# An antibody Fv against a bacterial 4Fe-4S ferredoxin-type domain

The target is a bacterial 4Fe-4S ferredoxin-type domain-containing protein, possibly represented here by a single domain. The binder is an antibody Fv. Every structure and binding effect described below is computed, and none has been measured.

Target sequence: MAKKFSVLVNKKWCKGCGLCIAICPKKVLELDSRVKCEAARQDDCIGCRQCDNVCPDFAITVKEREENA

Starting design: VH: QVQLVQSGAELKKPGASVKLSCKASGYSFAYQAISWVKQATGQGLEWIGEIYPYVGITYYNEKFKGRATLTADKSTSTAYMELRSLRSEDSAVYFCARGDKGGALDIWGTGTTVTVSS VL: DIQMTQSPSSLSASVGDRVTITCKASDHVDIWLAWYQQKPGQAPRLLISGASTLQTGVPSRFSGSGTGKDYTLTISSLQPEDFATYYCQQNLDRVQTFGGGTKVEIK

The predicted pose of the binder on its target:
Amino acid sequence: MAKKFSVLVNKKWCKGCGLCIAICPKKVLELDSRVKCEAARQDDCIGCRQCDNVCPDFAITVKEREENA
Amino acid sequence: QVQLVQSGAELKKPGASVKLSCKASGYSFAYQAISWVKQATGQGLEWIGEIYPYVGITYYNEKFKGRATLTADKSTSTAYMELRSLRSEDSAVYFCARGDKGGALDIWGTGTTVTVSS
Amino acid sequence: DIQMTQSPSSLSASVGDRVTITCKASDHVDIWLAWYQQKPGQAPRLLISGASTLQTGVPSRFSGSGTGKDYTLTISSLQPEDFATYYCQQNLDRVQTFGGGTKVEIK
């Protein structure tokens, strides 16, 4: 079974710069109505961690998820 | 090594505009913010705004919104600040600075002096 | 906007003294606070990010602490090269703000 990932966003710290959205190869992320990053398509995440690495605000964490949890 | 090289001093009349440049080298320009900071003679530091060159998103101090415009040219690794409708209180040194993780400004240019006089 | 109140505005100290500078935010800044040193005619230099993370090349006599609204920069044993103006900056908000500065002078 394929590994699944959770992309967690600390919206308190996120300033909505859009770097994580631009860098994601699977378009997992988008801006919410308060102009904060959110993981709209969690199941498309491949775990590359580019969003975590680029975030200037330390607002993104990528965690491996339990299968079918 | 990382450098921000700023354009030379400007002498302007009230009502004019000025466009300052900030050329980056030694790092990947597109992925880190550039902030602009004003310091009038004998005064403290005042944050003007920042730009994220890769995405083109800008944020401004409300005091400068409508008069300041931040741009970036990724092909030349250069950030710009244009300040319009100049007045005497705009006389200051203007720094550009690179934003690191956590938003702190870890690399600074040497500043550009702008003098506005009639 | 979050306002940063820095105190004192100036102080006189001798080489070897322990110096403490404070910043109070008008709202929480959740550790997203930086400290800068500036000497006359120069650009500011980043000393501390994230309230307490010392920057590479900054002497260990500099330390930062605090959470919430109240932050402190400490110089444990003042050296001749430390006479300068110090600024705090919050960078939690999209609109960032500096404190008014603290000038550290020779007694």

Residues are numbered sequentially along each chain, without an antibody numbering scheme. Binder residues carry the prefix VH or VL, and all others belong to the target.

In the starting model, CDR-H2 covers a largely nonpolar patch: VH Y52, VH Y54, VH V55 and VH I57 together meet C17, L19, A22 and P56. VH Y59 hydrogen-bonds to the backbone of K15 and G16. From CDR-H3, VH K101 and VH G102 bond to the backbone at D52, N53 and P56.

On the light-chain side, VL W32 and VL L92 lie against W13, while VL D30 forms a salt bridge with K12 and a hydrogen bond with W13. VL N91 and VL R94 bond to the backbone of K15. Each round tests a substitution against the baseline, the best design up to that point.

## Round 1: VH G102H

VH G102, in CDR-H3, shares a main-chain hydrogen bond with P56 in a target loop. For the histidine variant, the predicted verdict is a severely impaired binder.

The complex cannot be modelled reliably, so its contacts are unknown. Glycine allows close approach and unusual backbone angles, and an imidazole ring may interfere with either. The baseline stands.

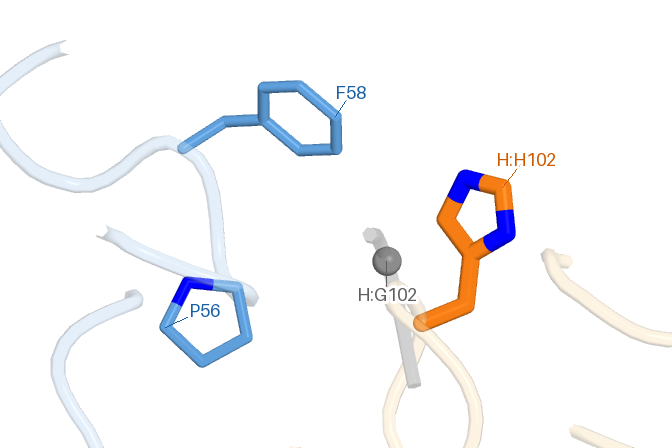
VH G102H near P56 and F58, with the old side chain in gray, the new one in orange and target residues in blue. Dashes in these pictures mark polar contacts in a single prediction; some don't hold up in repeat predictions, and the text doesn't count them.

## Round 2: VH Y59F

VH Y59, in CDR-H2, hydrogen-bonds to the backbone of K15 and G16. The binder bearing phenylalanine here is predicted to outperform the baseline.

The hydrogen bonds go with the hydroxyl, and the ring now rests against K15 and C17. A hydroxyl must shed water to enter an interface, so its bonds may have been worth less than the nonpolar contact replacing them. VH Y59F is carried forward.

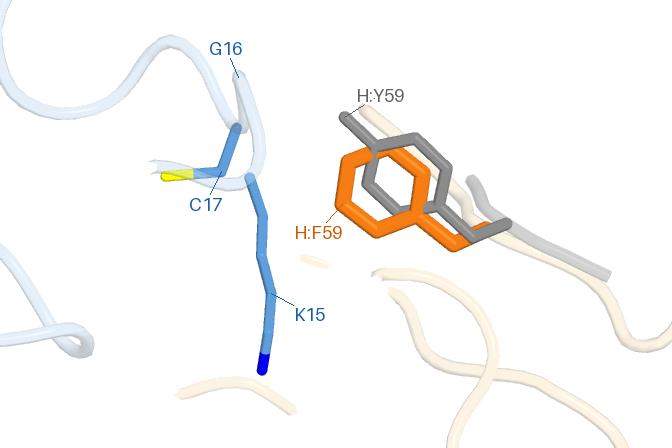
VH Y59F beside K15, G16 and C17.

## Round 3: VH V55L

VH V55, in CDR-H2, touches the helical residue L19. The computed verdict on leucine is reduced binding.

The longer side chain meets G18 instead of L19, and VH K101 loses its bond to the D52 backbone. Compact valine probably suits the spacing better. It stays.

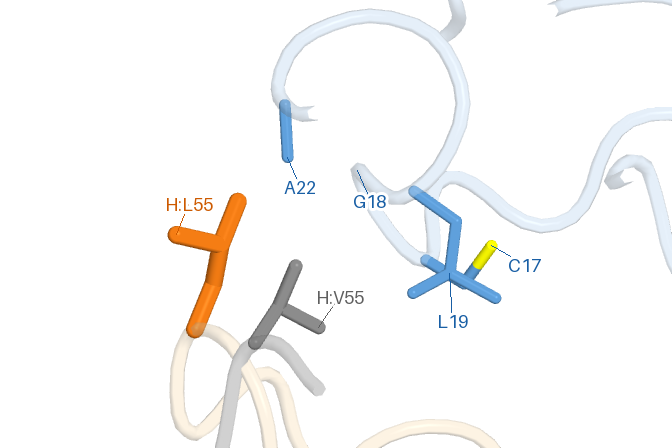
VH V55L with C17, G18, L19 and A22.

## Round 4: VH Y52F

The ring of VH Y52, in CDR-H2, lies against C17 and L19. Consider phenylalanine, which in the model worsens binding sharply.

Both ring contacts survive, although the bond from VH K101 to D52 disappears. These changes do not readily explain so large a loss. Tyrosine is retained, and the contrast with round 2 shows that each hydroxyl must be judged in its own setting.

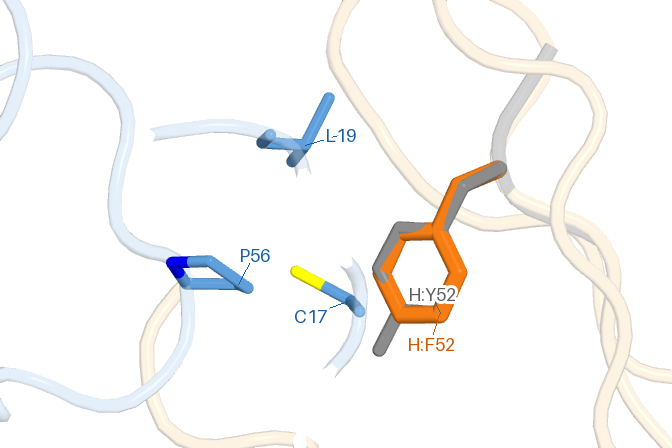
VH Y52F alongside C17, L19 and P56.

## Round 5: VL L92Q

VL L92, in CDR-L3, sits against the indole of W13. Our model estimates that glutamine greatly diminishes binding.

The new residue leaves W13 and only grazes K15, and VH F59 loses contact with K15. Contacts appear elsewhere, between VH Y31 and V54, VH Y52 and P56, and VL W32 and D57, but evidently do not compensate. A polar amide is probably a poor replacement for leucine's fit against the indole. The baseline is unchanged.

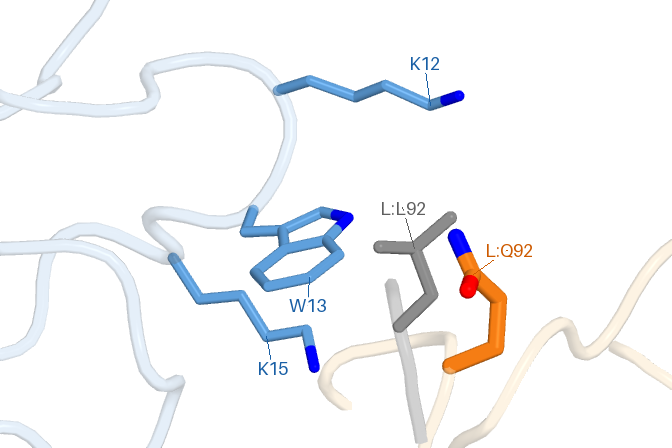
VL L92Q near K12, W13 and K15.

## Round 6: VH D100K

VH D100, in CDR-H3, makes only marginal contact with P56. Provided lysine takes its place, the binder's hold on the target is expected to tighten.

The lysine is just as peripheral, but its neighbor VH K101 gains contact with P56. Reversing the charge may settle the loop or suit the acidic D52 and D57, though no direct interaction establishes either explanation. VH D100K joins VH Y59F in the baseline.

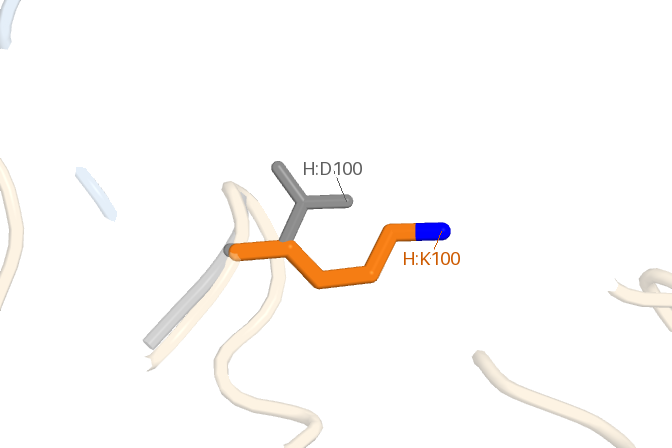
VH D100K, with no target residue near enough to be drawn.

## Round 7: VH Y54V

In the current baseline, VH Y54 of CDR-H2 spans L19, A22 and I23 on a target helix. The valine variant is predicted to be an impaired binder.

Valine reaches only A22. VH Y31 picks up I23 and V54, but VH V55 loses L19 and VH K101 loses its bond to the N53 backbone. This nonpolar surface seems to need the breadth of a ring, and tyrosine stays.

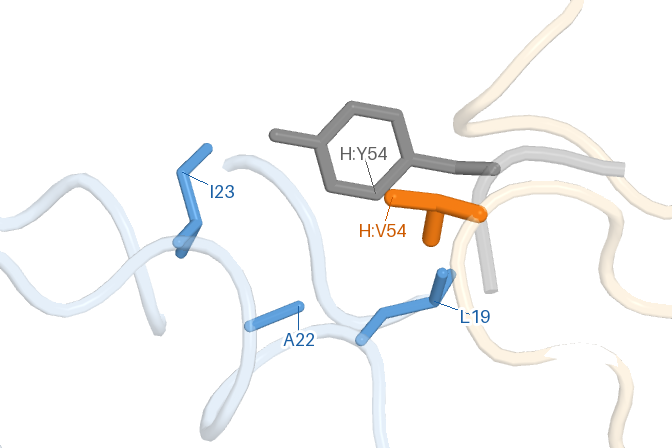
VH Y54V facing L19, A22 and I23.

## Round 8: VH G102L

This substitution returns to the glycine that bonds to the P56 backbone. The binder bearing leucine is computed to fall far short of the baseline.

The main-chain bond survives and leucine adds contact with F58. However, VL W32 loses F58, VL L92 loses W13, and VH K101 loses its bond to D52. The added bulk appears to displace the light chain from its aromatic partners, so the substitution is dropped.

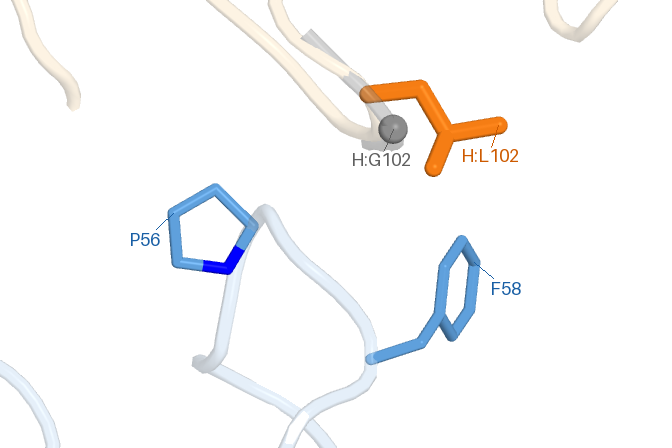
VH G102L next to P56 and F58.

## Round 9: VL R94Y

VL R94, in CDR-L3, lies along K15 and hydrogen-bonds to the backbone of K15, R34 and V35, despite the like charge of nearby K36. The predicted verdict on tyrosine is greatly reduced binding.

Tyrosine still touches K15 but makes none of those bonds. Arginine's guanidinium group can donate to several carbonyls at once, which likely outweighs any repulsion from K36. Arginine remains.

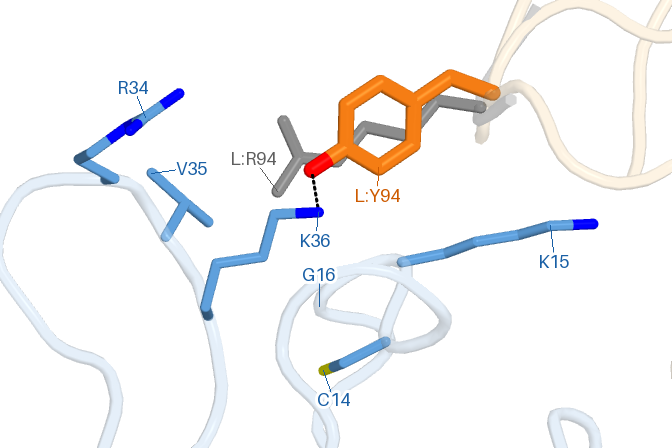
VL R94Y among C14, K15, G16, R34, V35 and K36.

## Round 10: VH I57L

VH I57, in CDR-H2, rests on C17. Consider its isomer leucine, which is predicted to worsen binding.

Leucine keeps the C17 contact, but VH F59 loses its own. Moving the branch point may disturb how the neighboring side chains share this cysteine. Isoleucine is kept.

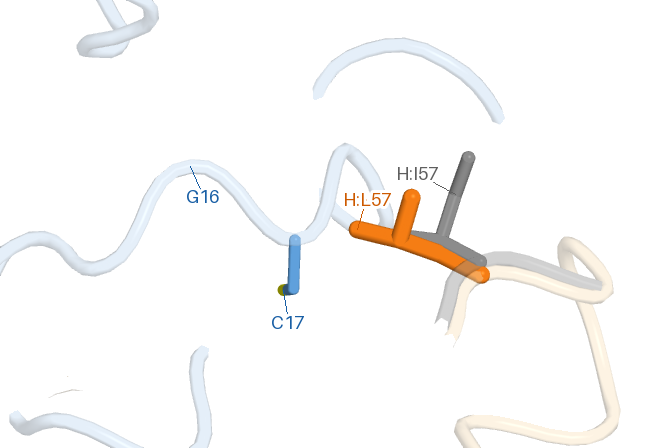
VH I57L beside G16 and C17.

## Round 11: VH G102E

Here glutamate replaces the glycine that pairs with the P56 backbone. Our model estimates that binding diminishes, though less severely than with histidine or leucine.

Glutamate touches F58, and the bond to P56 is lost. Since aromatic, aliphatic and acidic replacements all fare worse, the likely common problem is having a side chain here at all. Glycine stays.

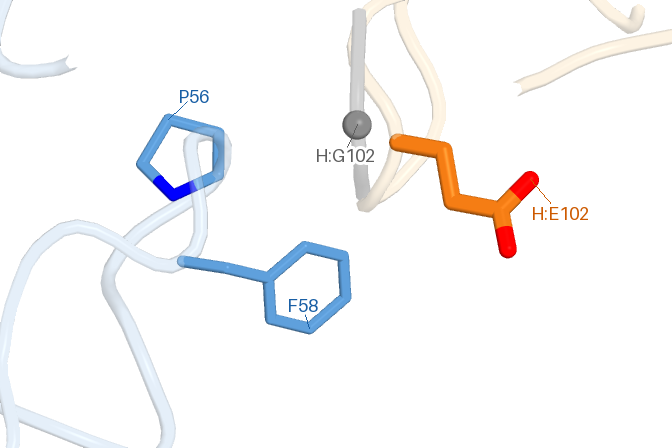
VH G102E with P56 and F58.

## Round 12: VL N91Y

VL N91, in CDR-L3, uses its backbone to hydrogen-bond to K15. With tyrosine in this position, the binder's hold is expected to loosen.

The bond persists and VL W32 gains contact with D57, so the contacts do not account for the decline. The larger ring may be hard to accommodate within the Fv. Asparagine is retained.

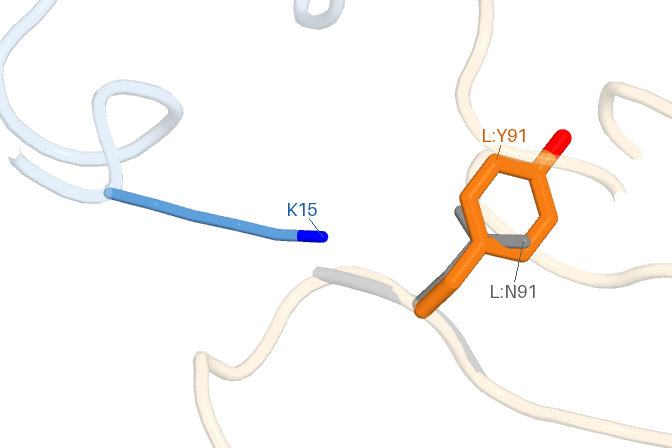
VL N91Y near K15.

## Round 13: VL L92V

VL L92 now touches both K12 and W13 in the baseline. For the valine variant, the computed verdict is an impaired binder.

Valine loses both contacts and merely brushes K15, while VH K101 gives up its bond to N53. The penalty is smaller than with glutamine, suggesting that nonpolar character helps but that leucine's reach is also needed. Leucine stays.

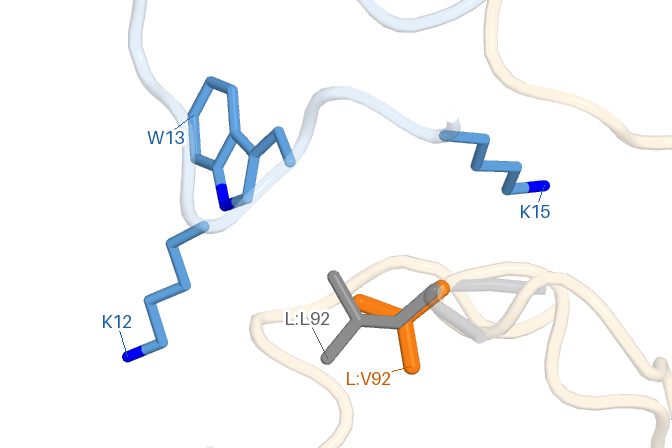
VL L92V beside K12, W13 and K15.

## Round 14: VL D93N

VL D93, in CDR-L3, lies at the fringe of the interface, scarcely meeting K15. The binder bearing asparagine is predicted to underperform the baseline.

The contacts are unchanged and offer no explanation. One possibility is the loss of longer-range attraction to a target loop containing K12 and K15. Aspartate is kept.

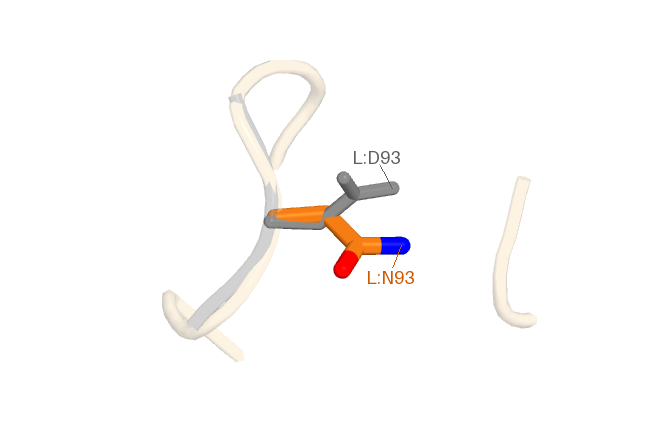
VL D93N, with no target residue within drawing range.

## Round 15: VH G103P

VH G103, in CDR-H3, makes only glancing contact with P56. The modelled verdict on proline is improved binding.

Proline lightly brushes K15, P56 and D57. VL Q96 gains contact with K15, while VH K101 loses its bond to N53. With so little direct contact, the benefit may come from proline restricting the loop to a shape suited to binding. VH G103P is carried forward.

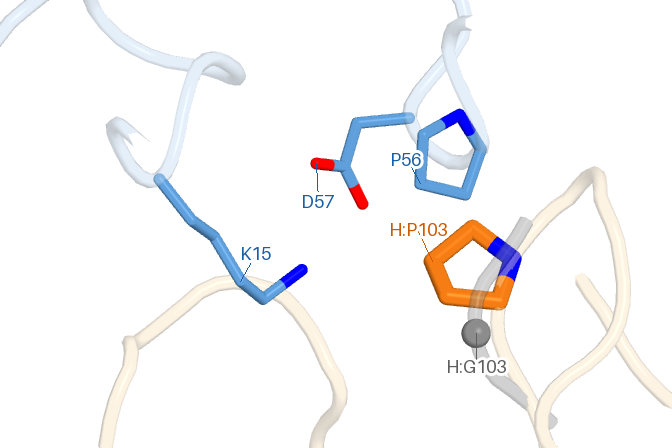
VH G103P with K15, P56 and D57.

## The final design

The best design combines VH Y59F, VH D100K and VH G103P with an unchanged VL. It is predicted to bind far better than the starting design, and its interface is modelled with confidence.

Final design: VH: QVQLVQSGAELKKPGASVKLSCKASGYSFAYQAISWVKQATGQGLEWIGEIYPYVGITFYNEKFKGRATLTADKSTSTAYMELRSLRSEDSAVYFCARGKKGPALDIWGTGTTVTVSS VL: DIQMTQSPSSLSASVGDRVTITCKASDHVDIWLAWYQQKPGQAPRLLISGASTLQTGVPSRFSGSGTGKDYTLTISSLQPEDFATYYCQQNLDRVQTFGGGTKVEIK

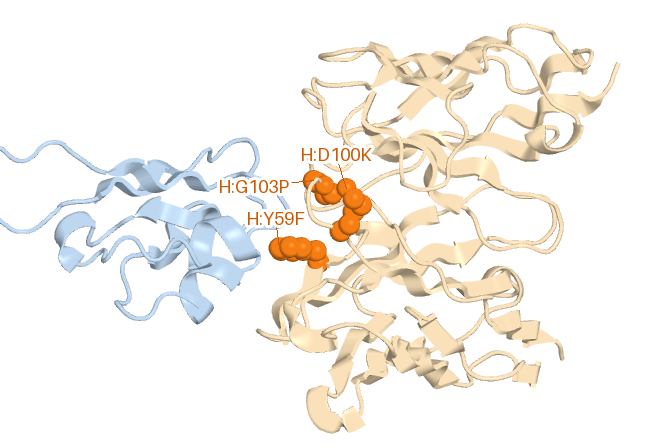
The whole final complex, with the target in pale blue, the binder in pale orange and side chains that differ from the start as orange spheres.

## What this target wants from a binder

Over the patch formed by C17, L19 and A22, the predictions favor closely fitted aromatic and aliphatic side chains: tyrosine at VH 52 and VH 54, valine at VH 55, isoleucine at VH 57 and phenylalanine at VH 59. Even conservative exchanges can be costly here.

Around P56, they favor glycine at VH 102, which bonds main chain to main chain, with lysine at VH 100 and proline at VH 103 probably acting indirectly. VH K101 bonds to the backbone of D52 and C55 in the final model, though it was never varied.

On the light chain, the predictions favor leucine at VL 92 against K12 and W13, arginine at VL 94 to engage the backbone of K15, R34 and V35, and the original VL N91 and VL D93. VL D30 and VL W32, also untested, complete the contacts with K12, W13 and F58.

The changes they most disfavor are adding bulk at VH 102, removing the hydroxyl of VH Y52, placing a polar amide at VL 92, and trading away the hydrogen bonds of VL R94.